A binder at this site faces a mixed surface: an exposed strand offers backbone hydrogen bonds, while nonpolar side chains on it and on a neighbouring helix lie among charged ones. The target is a VOC domain-containing protein from a Dehalococcoidia bacterium, and the binder is a nanobody. All structures and binding effects here are computed, not measured.

Target: MEHVTVIRGINHAGFVVRDFEAAVRFYEEIVGLRVLDLLERTGASISQVVGYENAHLRIAKMAAEGEEHFLELIEYVRPTAGERASEERAIIGGSHVGFIVDDIQTVFERVVANGAIEMNPPANIGPGRWACYMQDPEGNWIEFIQQD

Starting nanobody: QVQLVESGGGSVQAGGSLRLSCAASGSLGSGYIVGWFRQAPGKEREGVAALSQSIGMTYYADSVKGRFTVSLDNAKNTVYLQMNSLKPEDTALYYCAAQAPGEFTSVEPGFMDYWGQGTQVTVSA

Folding the sequences together gives this model.
């Protein structure tokens, strides 16, 4: 038997959020992503997919202009999402999402002034490469990367 | 079964304003998504603005953000599109659309259940 199935790429990354409307506003108005879609899911199909009885999800798909890969913001209306176990970045199972930016200092100052929880200001990590880490207002880890 | 009838289209000079209305034949209950789409000659239909009542949020295409506002008057079963600072690029046939409540809802045009016949908006330079 011949296997011809191939992974064609990363489609999206997901963050679970408590305050759906505020999270969408943060990523749209402060980070600068575009809303591609707003979805709501209930019923047996989504319940089977996520493994919770009577699941109810609100979902926003967000992406940079011209990009097809997206950030998925998910509110679990039912069941209500639990609290994260740790705020530590160096923890097994931890994750983050990196965003490419043209002016990392300007973006850093904007997001920190508007509810992001600062970890470190932009730092040089190689020739022409700068990065900074922080948490969004929900505590999800994000990174900005300037390349040039 | 919901019928949608658009009105308020017309001709206007650039910089002007128009308000489109979309009367629904029945209640657009709290689970409906309602919105506006447009199609210019030779182009594909595109989303302009939509309101998801159950989420309580609105969607706007980048090209119209800050200029257009979608709203729903539940008492009149009427969806509105307020269009300000109109540009020649806004010239198109504008459609009202609605999506019934269900286990899956989305603001994308492919998921709309009901469509109006459209109203023409023409913006001259």
């Amino acid at each position: 038997m011949e296997h011809v199935t191939v992974i064609r790429g990363i489609n999206h990354a997901g963050f679970v959020v408590r305050d759906f409307e505020a999270a969408v506003r943060f990523y749209e108005e402060i980070v600068g992503l575009r809303v591609l879609d707003l979805l709501e899911r209930t019923g047996a199909s989504i319940s089977q997919v996520v493994g919770y009885e009577n699941a109810h999800l609100r979902i926003a798909k967000m992406a940079a202009e011209g990009e097809e890969h997206f950030l998925e913001l998910i509110e679990y209306v039912r069941p209500t999402a639990g609290e994260r176990a740790s705020e530590e970045r160096a923890i097994i199972g931890g994750s983050h999402v990196g965003f490419i930016v043209d002016d990392i200092q300007t973006v850093f100052e904007r997001v920190v002034a508007n509810g992001a929880i600062e970890m470190n200001p932009p730092a040089n990590i190689g020739p022409g490469r700068w990065a900074c880490y922080m948490q969004d207002p929900e505590g999800n880890w994000i990174e900005f990367i300037q390349q040039d | 079964q919901v019928q949608l009838v658009e009105s308020g289209g017309g001709s206007v000079q650039a910089g002007g304003s128009l308000r489109l209305s979309c009367a629904a034949s029945g209640s657009l209950g709290s689970g409906y998504i309602v919105g506006w789409f447009r199609q210019a000659p030779g182009k594909e239909r595109e989303g302009v603005a939509a309101l998801s009542q159950s989420i309580g949020m609105t969607y706007y295409a980048d090209s119209v953000k800050g200029r257009f506002t979608v709203s729903l008057d539940n008492a009149k079963n009427t969806v509105y599109l307020q269009m300000n600072s109109l540009k020649p690029e806004d010239t198109a046939l504008y459609y009202c659309a609605a999506q019934a409540p269900g286990e899956f809802t989305s603001v994308e045009p492919g998921f709309m259940d009901y469509w109006g016949q459209g109203t023409q908006v023409t913006v001259s330079a």

Numbering runs sequentially along each chain, without an antibody scheme. The nanobody's CDR3 follows the target from D37 to G43, and its CDR2 reaches the helix bearing F20 and V24. Each mutant is built on the template, the best design so far, and compared with it.

## Mutant 1: F104E and P109A

In CDR3, F104 rests against target L39 and R41, while P109 has no steady contact. Predicted affinity is higher, and both substitutions enter the template. E104 gives up L39 but forms a salt bridge with R41, and A109 stays clear of the target. Charge pairing is a plausible cause, although neither substitution is tested alone.

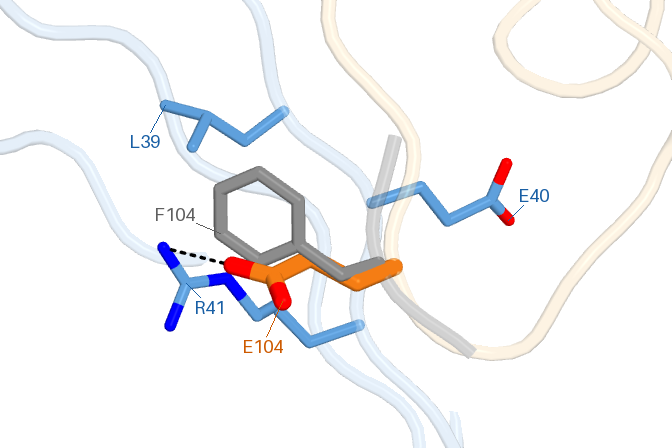
F104E beside target L39, E40 and R41, with the old side chain gray, the new one orange and target residues blue. Here and below, any dashes link polar atoms that lie close in one sampled model; the description keeps to bonds found in a majority of the models.

## Mutant 2: T58S and G102Y

T58 in CDR2 grazes target L38, and G102 in CDR3 grazes T42. The pair comes out far behind in the prediction, with no reliable pose. The loop may need glycine's flexibility, but the substitutions cannot be separated.

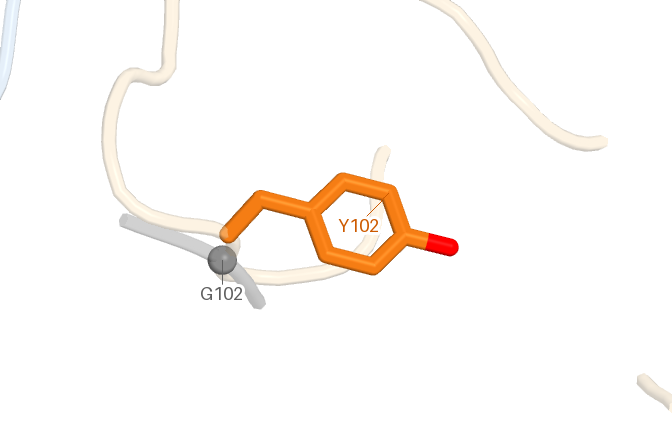
G102Y, with no target residue near enough to be drawn.

## Mutant 3: S106I

S106 in CDR3 hydrogen-bonds to target D37 and touches L39. The modelled interface deteriorates sharply, and the binder cannot be placed with confidence. Isoleucine probably puts bulk where the carboxylate needs a hydroxyl partner.

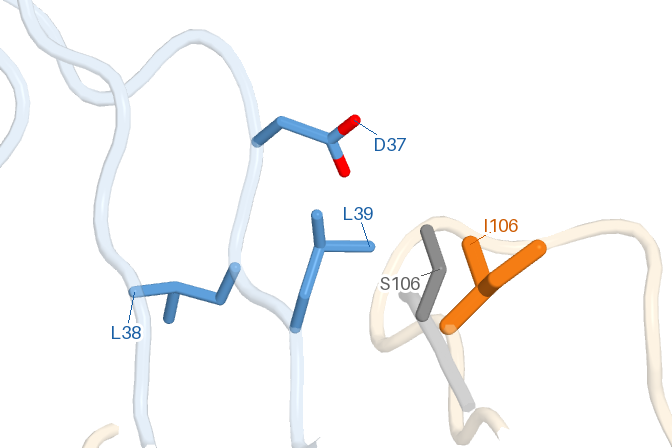
S106I near target D37, L38 and L39.

## Mutant 4: M57V

M57 in CDR2 lies across F20, E21 and V24 of the target helix. With valine, predicted affinity is lower. V57 keeps F20 and E21 but exchanges V24 for L38, and binder I55 loses target R58. The shorter, branched chain seems unable to span the same patch.

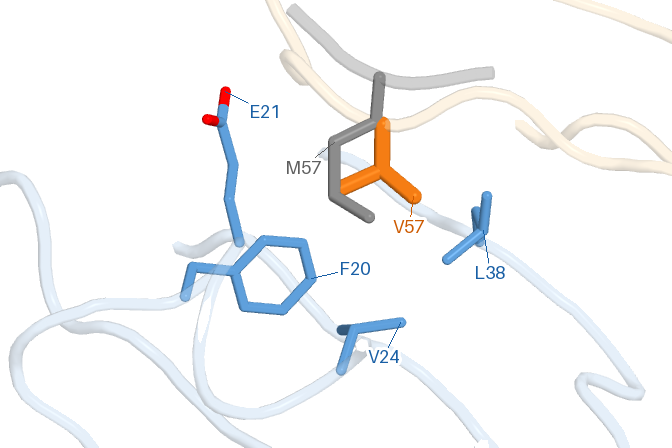
M57V among target F20, E21, V24 and L38.

## Mutant 5: M57R

Arginine replaces the methionine that covers target F20, E21 and V24. This mutant falls far behind in the prediction and has no trustworthy pose. Despite the acidic E21, the patch is largely nonpolar and probably accommodates a charge poorly.

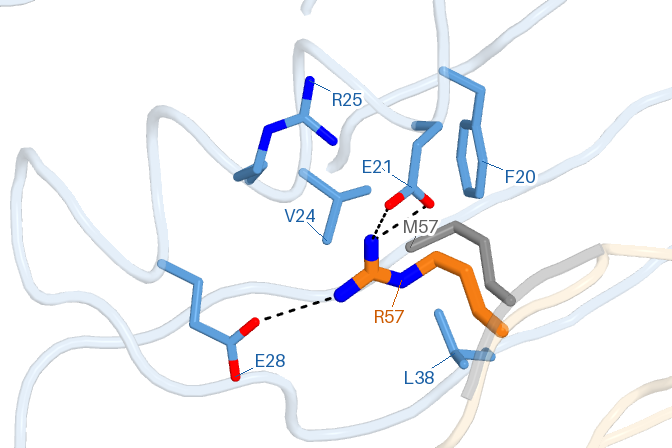
M57R with target F20, E21, V24, R25, E28 and L38.

## Mutant 6: E104P

Binder E104 leans on target R41 and forms a salt bridge with it. Predicted affinity is much lower, and no dependable pose emerges. Proline removes the charge, but the starting design also lacks it, so distortion of the backbone beside the target strand is a likely additional cost.

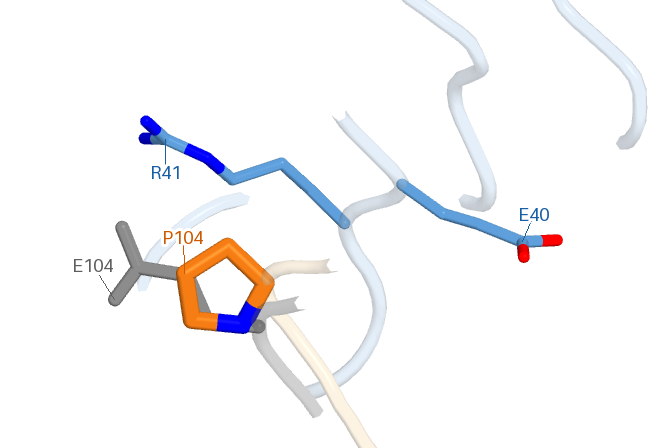
E104P laid onto the earlier design's pose, beside target E40 and R41.

## Mutant 7: S54Y

S54 in CDR2 hydrogen-bonds to target E40 and makes a backbone hydrogen bond with R58. The modelled interface deteriorates severely, leaving the binding mode uncertain. Tyrosine retains a hydroxyl, but its ring may be too large for this space.

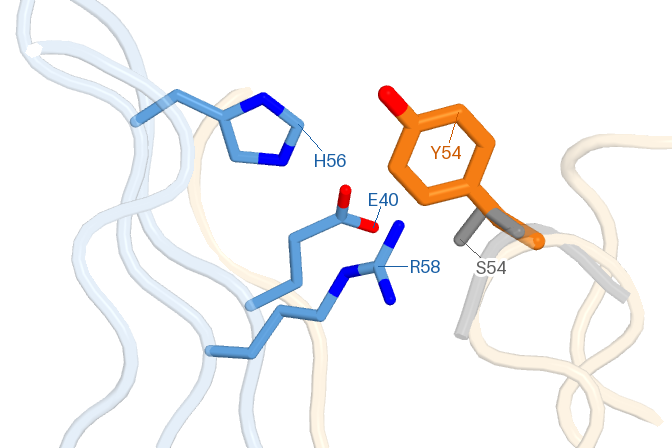
S54Y near target E40, H56 and R58.

## Mutant 8: E103P

E103 in CDR3 hydrogen-bonds through the backbone with target T42 and sits against T42 and G43. Proline comes out behind in the prediction. A backbone-to-backbone bond with T42 survives, but the other contacts disappear, perhaps because proline has neither an amide hydrogen nor glutamate's reach.

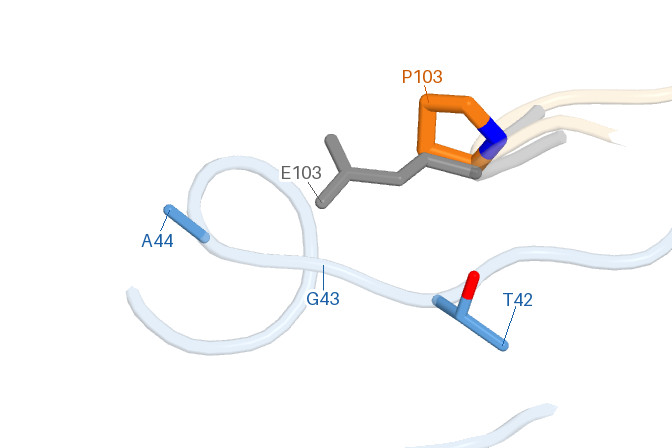
E103P beside target T42, G43 and A44.

## Mutant 9: M57F

Phenylalanine takes the place of the methionine touching target F20, E21 and V24. Predicted affinity is far lower, with no convincing placement. Nonpolar character alone appears insufficient: a rigid ring may not follow the helix surface as a flexible chain does.

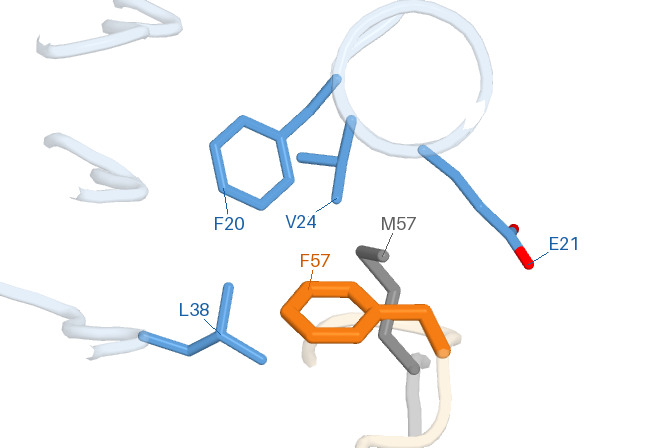
M57F among target F20, E21, V24 and L38.

## Mutant 10: V107I

V107 in CDR3 pairs its backbone with target L38 and also touches that residue. The modelled interface improves, and I107 joins the template. It keeps both interactions and adds packing and a backbone hydrogen bond with D37. The extra carbon probably fills space while preserving the branching that suits a strand.

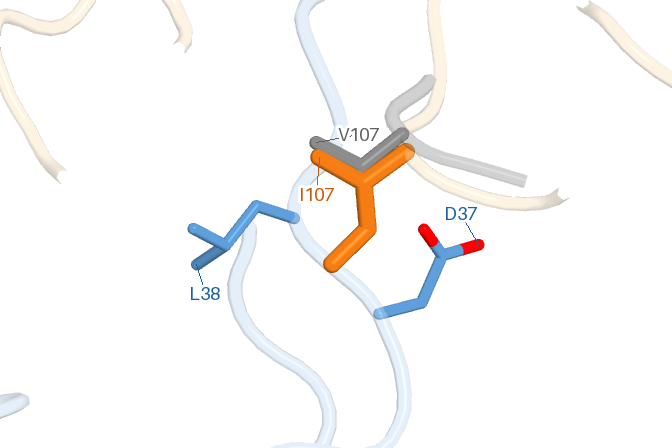
V107I against target D37 and L38.

## Mutant 11: E103R

This substitution reverses the charge of E103, which bonds to the backbone of target T42 and touches T42 and G43. The result is far behind in the prediction. R103 keeps the backbone bond and G43 but, like proline, loses packing against T42. That seems too little to explain the drop, and repulsion from nearby target R41 may contribute.

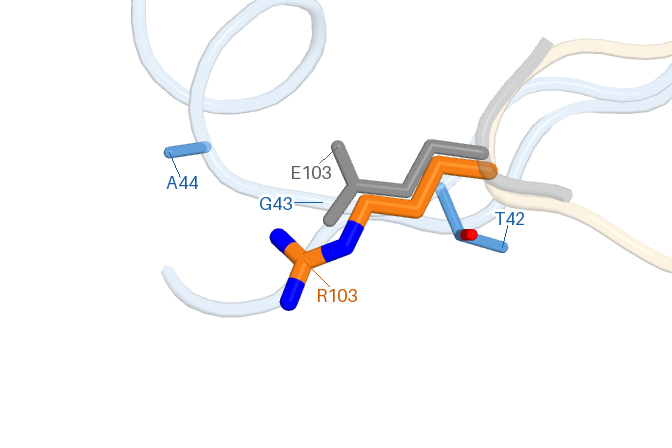
E103R beside target T42, G43 and A44.

## Mutant 12: T105R

T105 in CDR3 pairs its backbone with target E40. Predicted affinity is lower with arginine. R105 keeps that bond and lies against E40 without forming a salt bridge, while binder I55 shifts its contacts. These changes do not clearly explain the loss, though threonine's preference for strands may matter.

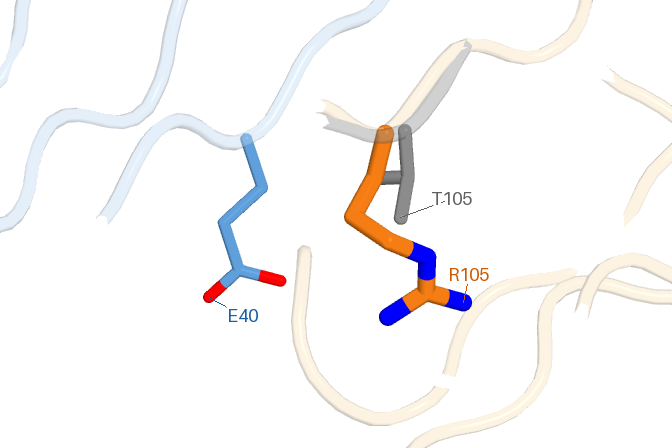
T105R next to target E40.

## Mutant 13: S52F

S52 in CDR2 makes no lasting contact with the target. Phenylalanine comes out ahead in the prediction and is carried forward. Its ring covers target L38, L39 and E40, although backbone hydrogen bonds from binder S54 to R58 and from I107 to D37 are lost. Burying more of the strand apparently outweighs them.

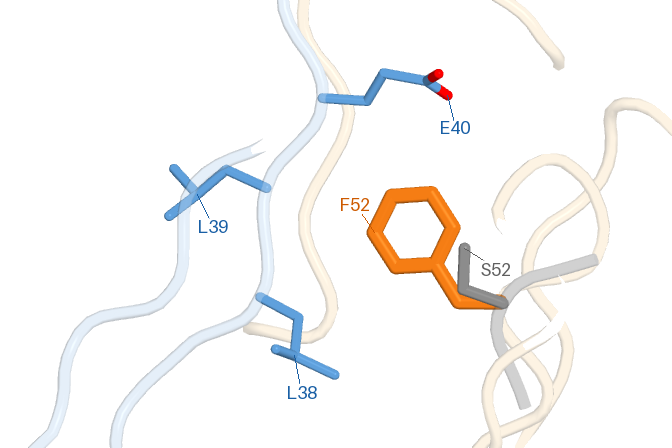
S52F alongside target L38, L39 and E40.

## Mutant 14: G29N and F52S

G29 in CDR1 has no steady contact, whereas F52 covers target L38, L39 and E40. The modelled interface deteriorates greatly. Neither new residue engages the target, though the two backbone bonds just lost return. Given mutant 13, removing the ring probably contributes, but a cost from N29 cannot be excluded.

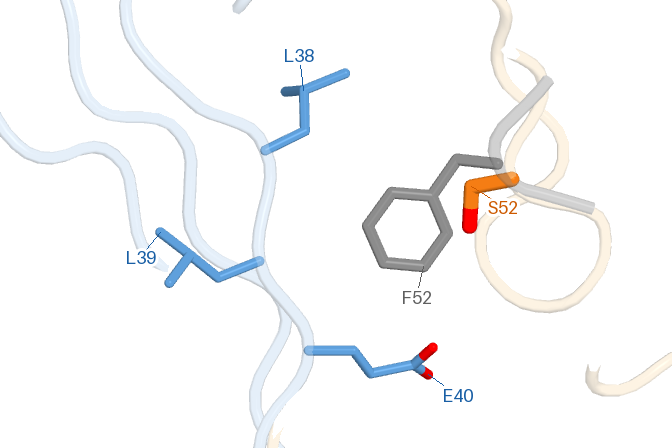
F52S alongside target L38, L39 and E40.

## Mutant 15: M57K

Lysine replaces the methionine spanning target F20, E21 and V24. Predicted affinity is again much lower, and the pose is unresolved. Lysine is similarly long and flexible, which points to its charge as the difficulty.

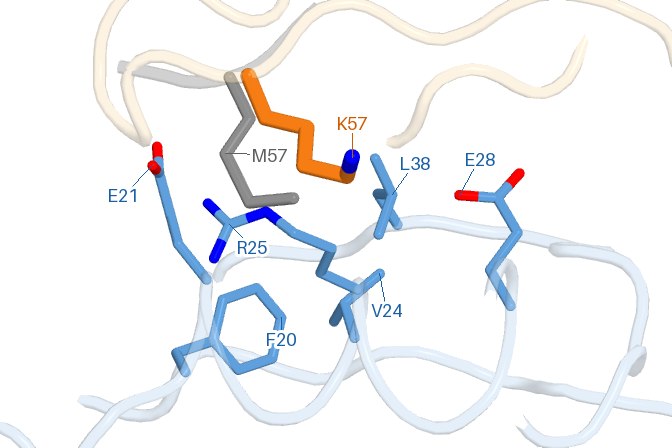
M57K with target F20, E21, V24, R25, E28 and L38.

## Mutant 16: S54N

In the current template, binder S54 hydrogen-bonds to target E40. Asparagine ends up far behind in the prediction. It keeps that bond and regains the backbone bond with target R58, but binder T58 loses a backbone bond with R25, and S106 loses L39. Even modest extra bulk may displace the loops.

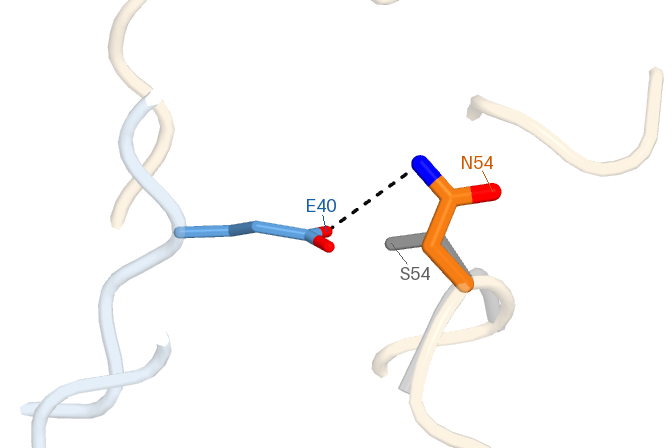
S54N next to target E40.

## Mutant 17: S54H

Histidine replaces the serine bonded to target E40. The modelled interface deteriorates markedly. H54 still bonds to E40 and also presses against it, but binder F52 loses L39, and T58 again loses R25. All three replacements are larger than serine, suggesting that size limits this position.

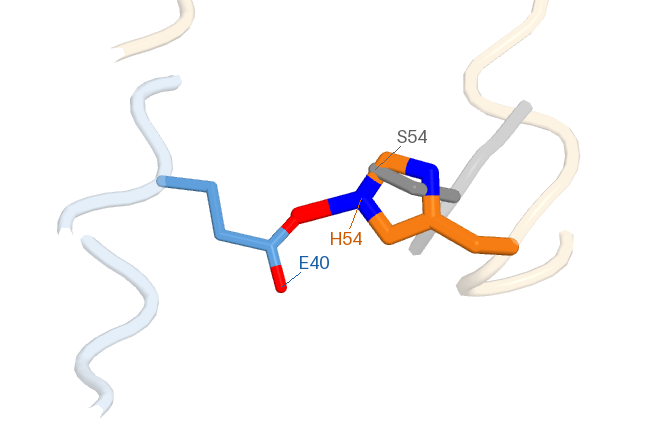
S54H next to target E40.

## What this target wants

The best design is mutant 13, which carries S52F, F104E, V107I and P109A. It comes out far ahead of the starting nanobody in the prediction, with a confidently modelled interface.

Final nanobody: QVQLVESGGGSVQAGGSLRLSCAASGSLGSGYIVGWFRQAPGKEREGVAALFQSIGMTYYADSVKGRFTVSLDNAKNTVYLQMNSLKPEDTALYYCAAQAPGEETSIEAGFMDYWGQGTQVTVSA

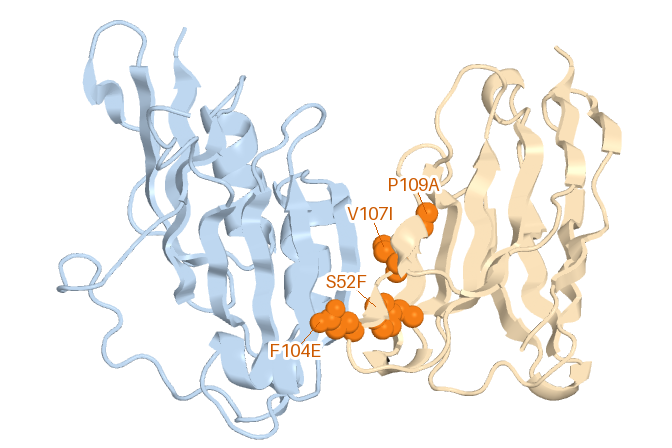
The final complex, with the target pale blue, the binder pale orange and side chains that differ from the start as orange spheres.

The predictions favor a CDR3 whose backbone pairs with target T42, E40 and L38 through binder positions 103, 105 and 107. They prefer glutamate at 103, threonine at 105, serine's hydroxyl at 106 for D37, and isoleucine at 107 against D37 and L38. Glutamate at 104 suits R41, although it arrives together with A109 and its salt bridge is absent from the final model.

In CDR2, they favor an aromatic ring at 52 over the strand, a small hydrogen-bonding residue at 54 for E40, and flexible, uncharged methionine at 57 over F20 and V24. They disfavor proline at 103 or 104, arginine at 103 or 105, isoleucine at 106, larger side chains at 54, and short, aromatic or positively charged ones at 57.